The target is a bacterial EthD domain-containing protein.

Target sequence: MIKLTFCLRRLPHLTREEFQTYWRETHAPLVAKHAEVLGILRYVQNHTAYDEMNAGMQASRGGPPSYDGVAELWFESEEAMAANTSEAAAKAGRELLEDEKKFIDLANSPLWFGDEFEVVK

Starting nanobody (VHH), numbered sequentially along the chain: QVQLVESGGGLVQAGGSLRLSCAASGFTSDDDAMAWFRRAPGKEREFVAAINGDGSKTFYTDSVKGRFTISRDHAKNTVSLQMNSLRPEDTAVYYCATLADWQFNWYWGQGTRVTVSA

The two are predicted to dock like this:
Amino acid sequence: MIKLTFCLRRLPHLTREEFQTYWRETHAPLVAKHAEVLGILRYVQNHTAYDEMNAGMQASRGGPPSYDGVAELWFESEEAMAANTSEAAAKAGRELLEDEKKFIDLANSPLWFGDEFEVVK
Amino acid sequence: QVQLVESGGGLVQAGGSLRLSCAASGFTSDDDAMAWFRRAPGKEREFVAAINGDGSKTFYTDSVKGRFTISRDHAKNTVSLQMNSLRPEDTAVYYCATLADWQFNWYWGQGTRVTVSA
Repeated sequence: MIKLTFCLRRLPHLTREEFQTYWRETHAPLVAKHAEVLGILRYVQNHTAYDEMNAGMQASRGGPPSYDGVAELWFESEEAMAANTSEAAAKAGRELLEDEKKFIDLANSPLWFGDEFEVVK
Repeated sequence: QVQLVESGGGLVQAGGSLRLSCAASGFTSDDDAMAWFRRAPGKEREFVAAINGDGSKTFYTDSVKGRFTISRDHAKNTVSLQMNSLRPEDTAVYYCATLADWQFNWYWGQGTRVTVSA
């Protein structure tokens, strides 16, 4: 399986709570509705929390602020994605992208495909 | 189905300019990202430039920065590549492409040939 990682920053006018509520309650059902046609095998939302712990870890590393959350999605293979060319999949994908624009600062929210290497089970 | 038709290729002397154009038709969205790739003789296809759906962000490979400009015209559903200060190493077949988002797949045109002579 291959994994998409999507690190999310919220739109500037949203609080983190407003962003995470929309993501959990509005966007997540839309992803679930389209999961089969898009070939999404697993979808996990990691909602940023524990701000005092996060601030400590940021300070010790001199690092950037955390994202507001991370979406993780699994697909069967690169070959399966290349074969998924239906009009229904295209419409579903466009609907997801349009919904992302409503709550995600896309210009500052990186995403990438990668392979998992399990070190500790 | 998505159809992409490139035009504007040809022979040009080094230092010259060309403007490539690509018309998109079929099942497309004005919000889909558009890009140009190129394949030089004997080489793999490589990324050249891309523009997002609303035209607010552009991306370029390092070797063309400052010389090439990607733009789009939503009224005509076209994307263009203005290529200035052309060099012999820019010689390639140039392909227009669009991203099928959440399918993670590029749709490709047939390509237009650009030859830059010394």

All structures and binding outcomes described here were computed, not measured.

## Trial 1

The first edits to the binder were Asp31→Ser and Lys57→Arg. Asp31, in CDR1, formed a salt bridge with target Lys101 but pressed against the like-charged Glu98; Lys57, in CDR2, grazed target Ala107.

The pair was predicted to improve binding and became the current lead. Ser31 only brushed target Arg94, Leu97 and Glu98, while Arg57 stayed peripheral. Relief of charge repulsion may have helped, though neither edit was tested alone.

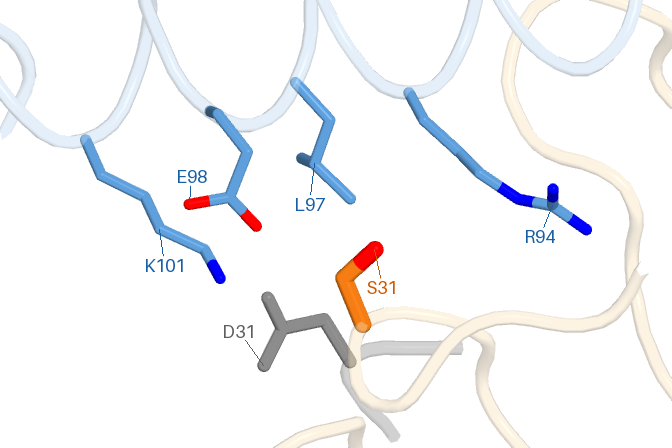
Asp31→Ser, with the old side chain gray, the new one orange, and target Arg94, Leu97, Glu98 and Lys101 blue. In every panel, a dashed line is a polar contact in that particular model; the description keeps to bonds found in a majority of the models.

## Trial 2

Ala100→Phe enlarged a CDR3 residue that had no lasting target contact. This was computed to be favorable and was kept. The ring settled against target Ala90, probably burying surface that alanine could not reach.

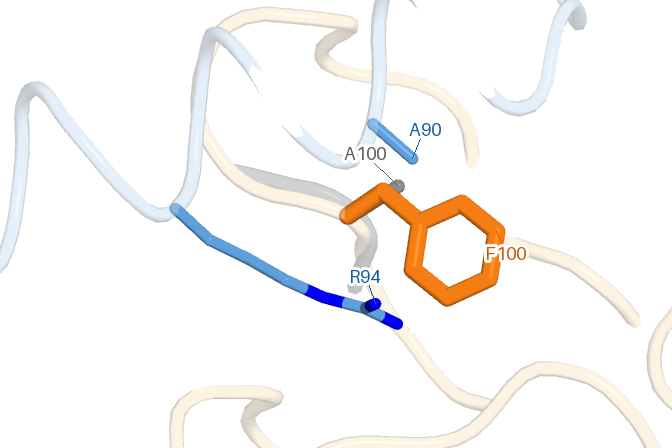
Ala100→Phe beside target Ala90 and Arg94.

## Trial 3

Ser31→Asp was combined with Asn105→Ser. In the current lead, Ser31 hydrogen-bonded to target Glu98, and Asn105 in CDR3 to the backbone of target Met81 and Ala82.

The combination was predicted to impair binding and was dropped. Asp31 again put negative charge beside Glu98, and Ser105 made no stable contact. Either change could have been responsible.

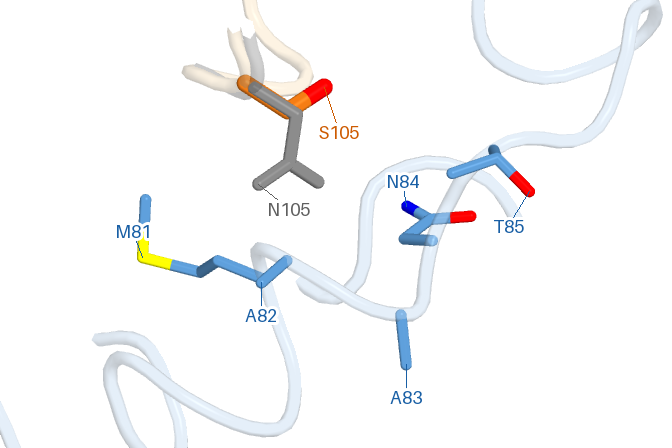
Asn105→Ser alongside target Met81 through Thr85.

## Trial 4

Asp32→Leu replaced the CDR1 residue that formed a salt bridge with target Arg94. The computed effect was unfavorable, so Asp32 stayed.

Leucine found no steady partner, and binder Phe27 lost its packing against target Glu87, Ala90 and Lys91. The salt bridge may therefore help position the whole loop.

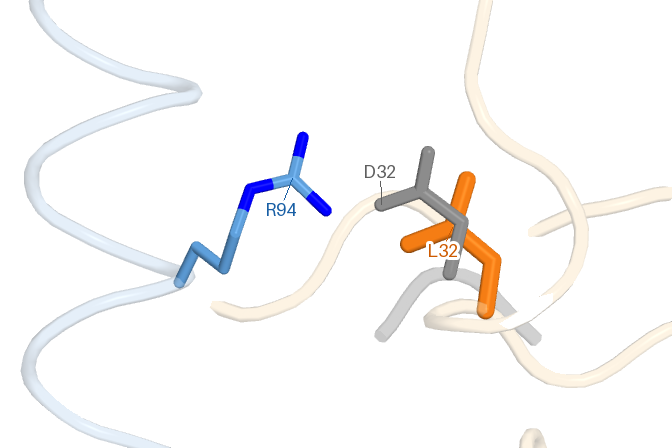
Asp32→Leu near target Arg94.

## Trial 5

Next came Phe27→Leu and Thr28→Met in CDR1. Phe27 lay across target Glu87, Ala90, Lys91 and Arg94, whereas Thr28 only skimmed Arg94.

These edits were predicted to impair binding and were discarded. Leu27 kept a backbone hydrogen bond to Arg94 but packed against Glu87 alone, and Met28 remained marginal. Leucine probably covered too little of the target helix.

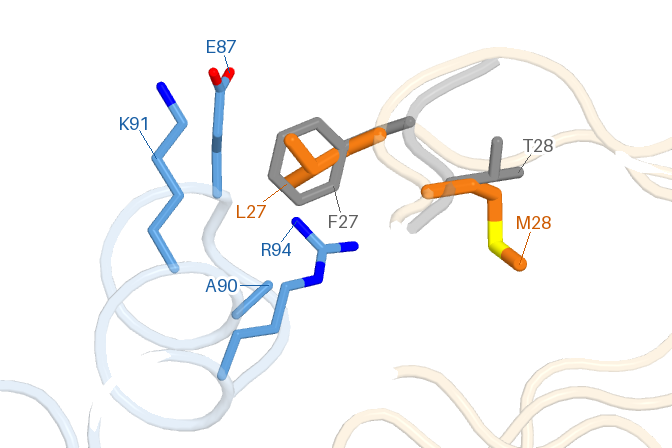
Phe27→Leu and Thr28→Met with target Glu87, Ala90, Lys91 and Arg94.

## Trial 6

Phe100→Asp exchanged the ring resting on target Ala90 for a short, charged side chain. It was computed to be unfavorable, and Phe100 was retained.

Asp100 hardly reached Ala90, while binder Asp32 lost its salt bridge and Phe27 its contact with target Lys91. A carboxylate is presumably a poor cover for this nonpolar spot.

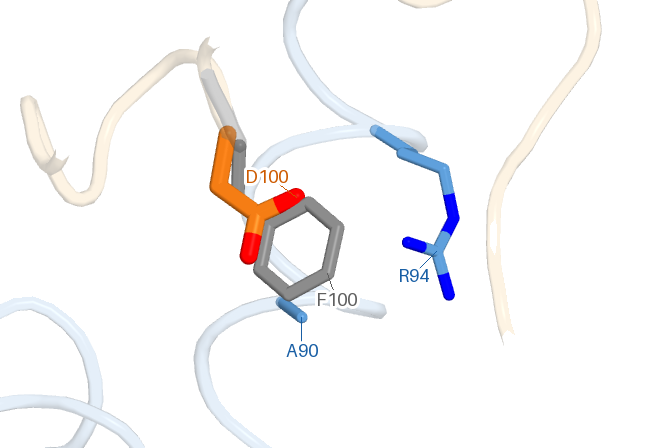
Phe100→Asp next to target Ala90 and Arg94.

## Trial 7

Phe27→Val and Phe104→Pro changed two aromatic residues. Phe27 covered the target helix around Ala90, and Phe104 in CDR3 nestled among target Leu4, Phe75, Met81 and Phe113.

Together they were predicted to impair binding severely, leaving the current lead in place. Val27 packed only against Glu87, and Pro104 lost Leu4 and Phe75. Binder Ser31 and Gln103 each gave up a hydrogen bond too. Reduced burial at either edited site could explain the result.

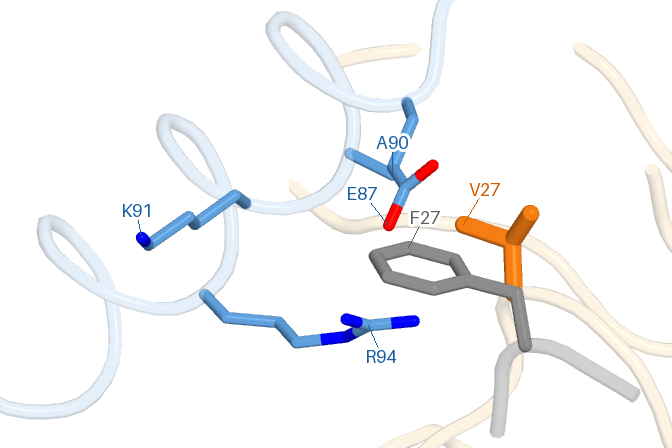
Phe27→Val with target Glu87, Ala90, Lys91 and Arg94.

## Trial 8

Asp101→Gln and Trp102→Gln altered neighbors in CDR3. Asp101 touched target Leu97. Trp102 occupied a target pocket lined by Leu4, Leu38, Leu73, Phe75, Gly93 and Leu96, and hydrogen-bonded to Glu100.

The pair was computed to be strongly unfavorable and was rejected. The binder could not be placed reliably, so there were no new contacts to interpret. Removing the indole from its hydrophobic pocket is a plausible cause.

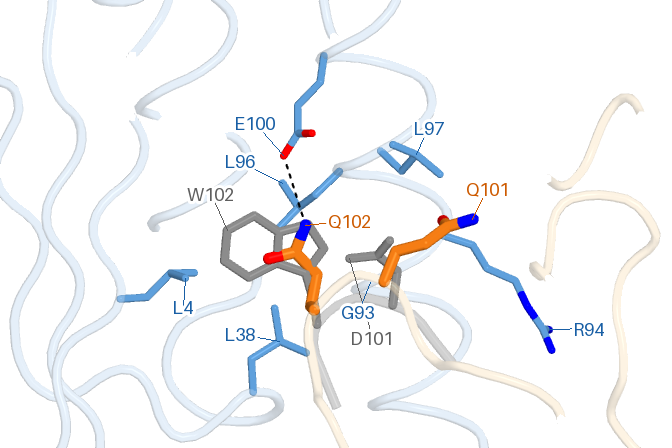
Asp101→Gln and Trp102→Gln among target residues including Leu4, Leu38, Leu97 and Glu100.

## Trial 9

Thr28→Val, at the fringe near target Arg94, accompanied Trp102→Arg in the pocket. This variant was predicted to impair binding greatly and was set aside.

Val28 remained marginal. Arg102 formed a salt bridge with target Glu100 but packed only against Leu96, and binder Phe27 and Gln103 also lost contacts. Charge pairing apparently could not make up for the missing nonpolar bulk.

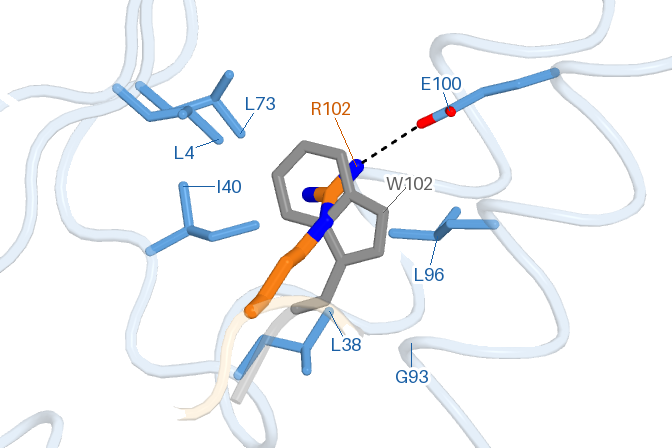
Trp102→Arg with target residues including Leu4, Leu73, Leu96 and Glu100.

## Trial 10

Ser31→Asp was paired with Asn105→Pro, replacing the side chains that hydrogen-bonded to target Glu98 and to the Met81 and Ala82 backbone, respectively. The result was computed to be highly unfavorable and was not kept.

Asp31 faced Glu98, and Pro105 rested on target Ala82 and Thr85. Binder Phe27 stopped packing against target Arg94, as did Phe104 against Leu4. Repulsion, an altered loop shape, or both may have contributed.

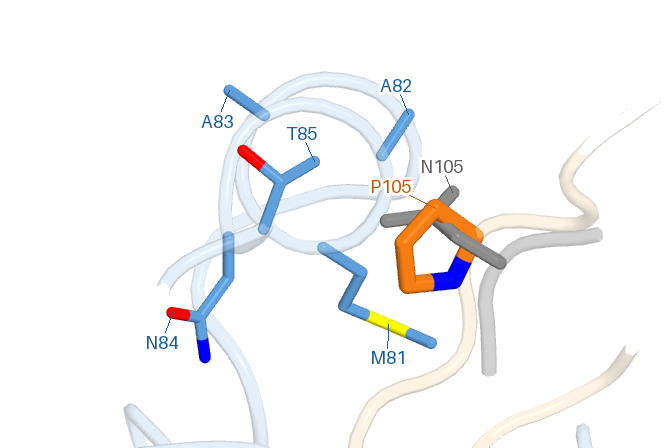
Asn105→Pro beside target Met81 through Thr85.

## Trial 11

Phe27→Tyr added a hydroxyl to the ring lying along the target helix, while Arg57→Gly removed a side chain that grazed target Ala107. The edits were predicted to impair binding, and neither was adopted.

Tyr27 gained a hydrogen bond to the target Thr85 backbone but no longer packed against Lys91 or Arg94; Gly57 had no lasting contact. The new bond may not have repaid the lost packing, though glycine could also have loosened CDR2.

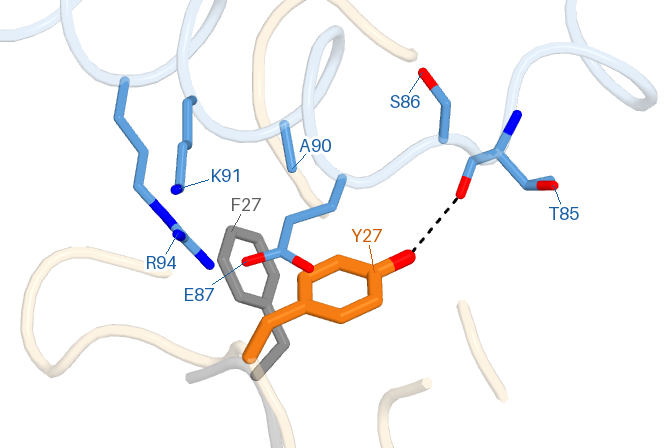
Phe27→Tyr with target residues including Thr85, Glu87, Lys91 and Arg94.

## Trial 12

Asp101→Pro and Asn105→Pro put two prolines into CDR3. Asp101 had touched only target Leu97, and Asn105 had hydrogen-bonded to the target backbone at Met81 and Ala82.

This design was predicted to improve binding and became the current lead. Pro101 fitted against target Gly93, Arg94 and Leu97, while Pro105 kept only the packing against Ala82. Binder Phe104 again lost target Leu4. Since Pro105 also appeared in the unfavorable trial 10, the broader packing and rigidity of Pro101 seem the likelier benefit, but that edit was not isolated.

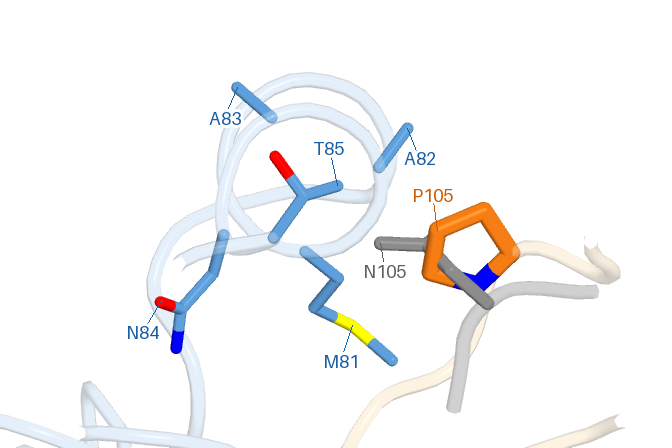
Asn105→Pro with the target stretch from Met81 to Thr85.

## Trial 13

Ser31→Asp came with Phe100→Leu. Ser31 touched target Arg94 and hydrogen-bonded to Glu98, and Phe100 now leaned on target Ala90 and Arg94.

The computed outcome was unfavorable, so the current lead stood. Asp31 brought like charges together again, and Leu100 reached only Ala90. Both repulsion and reduced coverage are reasonable explanations.

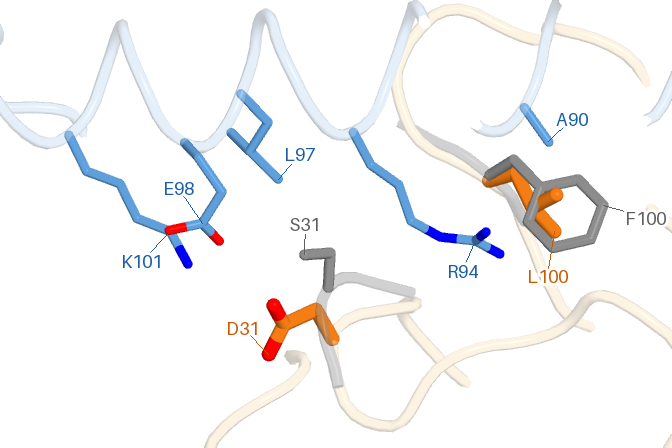
Ser31→Asp and Phe100→Leu near target residues including Ala90, Arg94 and Glu98.

## Trial 14

Trp106→Phe and Tyr107→Asp changed the end of CDR3. Trp106 had no stable target contact, whereas Tyr107 lay against target Thr85 and hydrogen-bonded to its backbone.

The pair was computed to be favorable and was carried forward. Phe106 took over the packing against Thr85, and Asp107 had no steady partner. Binder Trp102, Gln103 and Phe104 gained contacts with target Phe75, Ala90 and Ala82, respectively, although the hydrogen bonds to target Glu98 and Glu100 disappeared. The loop may have settled more snugly.

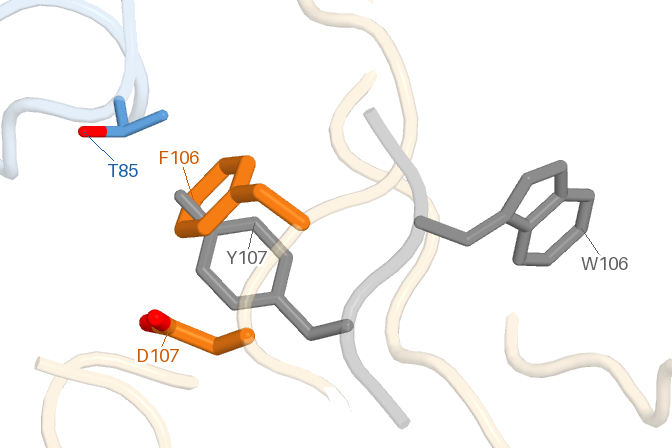
Trp106→Phe and Tyr107→Asp around target Thr85.

## Trial 15

Leu99→Gln changed a CDR3 residue without a steady target contact, and Phe106→Trp restored the larger ring at the position touching target Thr85. This was predicted to impair binding and was dropped.

Neither new residue engaged the target. The three contacts gained elsewhere in trial 14 vanished and the two hydrogen bonds returned. That reversal suggests the smaller ring suited the loop better, though Gln99 may also have mattered.

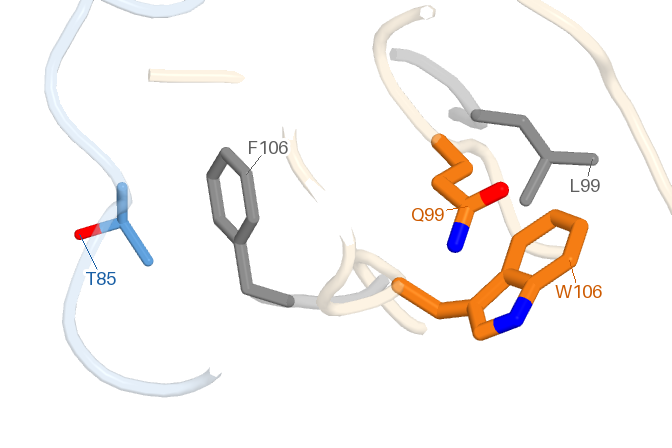
Leu99→Gln and Phe106→Trp with target Thr85.

## Trial 16

Gln103→His replaced a CDR3 residue that hydrogen-bonded to the target backbone at Asn84, Ser86 and Ala90 and packed against Ala89 and Ala90. This single edit was computed to be strongly unfavorable, so glutamine stayed.

His103 kept only the Asn84 bond and the Ala89 contact, and binder Trp102 lost target Leu38 and Phe75. The rigid imidazole probably could not reproduce the reach and geometry of glutamine's amide.

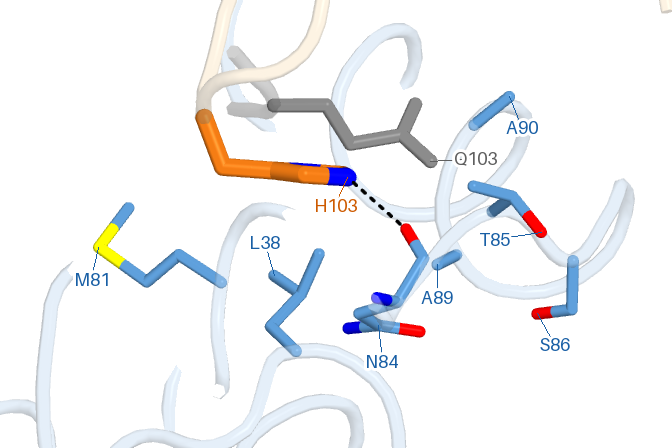
Gln103→His among target residues including Asn84, Ser86, Ala89 and Ala90.

## Trial 17

Asp32→Phe and Trp102→Asn replaced the salt-bridge partner of target Arg94 and the indole in the hydrophobic pocket. They were predicted to impair binding sharply and were rejected.

No trustworthy bound arrangement emerged, so contacts could not explain the result. Chemically, phenylalanine cannot form the salt bridge, and asparagine is probably too small and polar for the pocket.

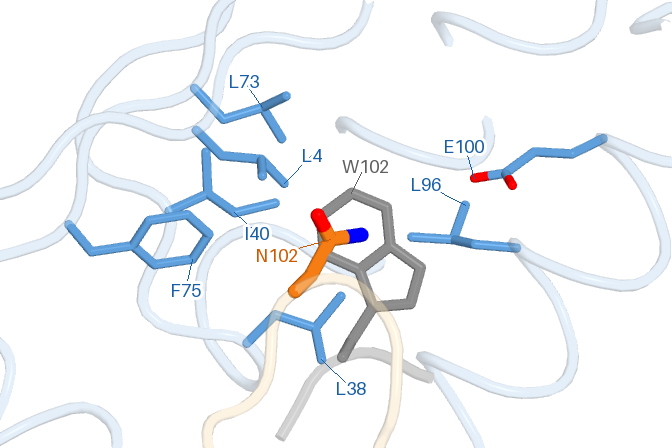
Trp102→Asn with target residues including Leu4, Leu38, Leu73 and Phe75.

## The resulting design

The best design was that of trial 14, predicted to bind far better than the starting nanobody. It carried Asp31→Ser, Lys57→Arg, Ala100→Phe, Asp101→Pro, Asn105→Pro, Trp106→Phe and Tyr107→Asp, and its interface was modelled with confidence.

Final sequence: QVQLVESGGGLVQAGGSLRLSCAASGFTSDSDAMAWFRRAPGKEREFVAAINGDGSRTFYTDSVKGRFTISRDHAKNTVSLQMNSLRPEDTAVYYCATLFPWQFPFDWGQGTRVTVSA

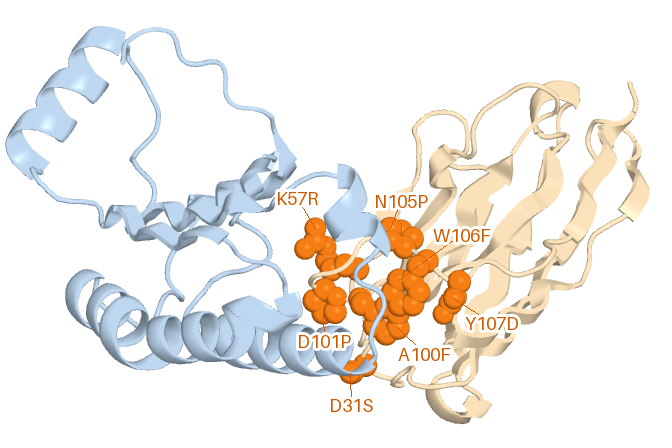
The final complex, with the target pale blue, the binder pale orange, and side chains that differ from the start as orange spheres.

## What this target wants

The predictions favor an interface centered on CDR3: Trp102 filling the target's leucine-rich pocket, Gln103 hydrogen-bonding to the target backbone, and Phe104 against target Met81 and Phe113. Around that core, they favor a large nonpolar residue such as Phe100 over target Ala90. Pro101 along the target helix and Phe106 against target Thr85 also fitted, although each arrived with a second edit. In CDR1, they favor phenylalanine at 27 and an acidic residue at 32 to pair with target Arg94.

They argue against small or charged replacements for binder Trp102, histidine at 103, and aspartate at 100. Aspartate at 31, beside target Glu98, and smaller residues at 27 or 104 also look best avoided, though that evidence came from paired edits. A new hydrogen bond or salt bridge did not raise predicted binding in the variants that gave up aromatic packing to make it.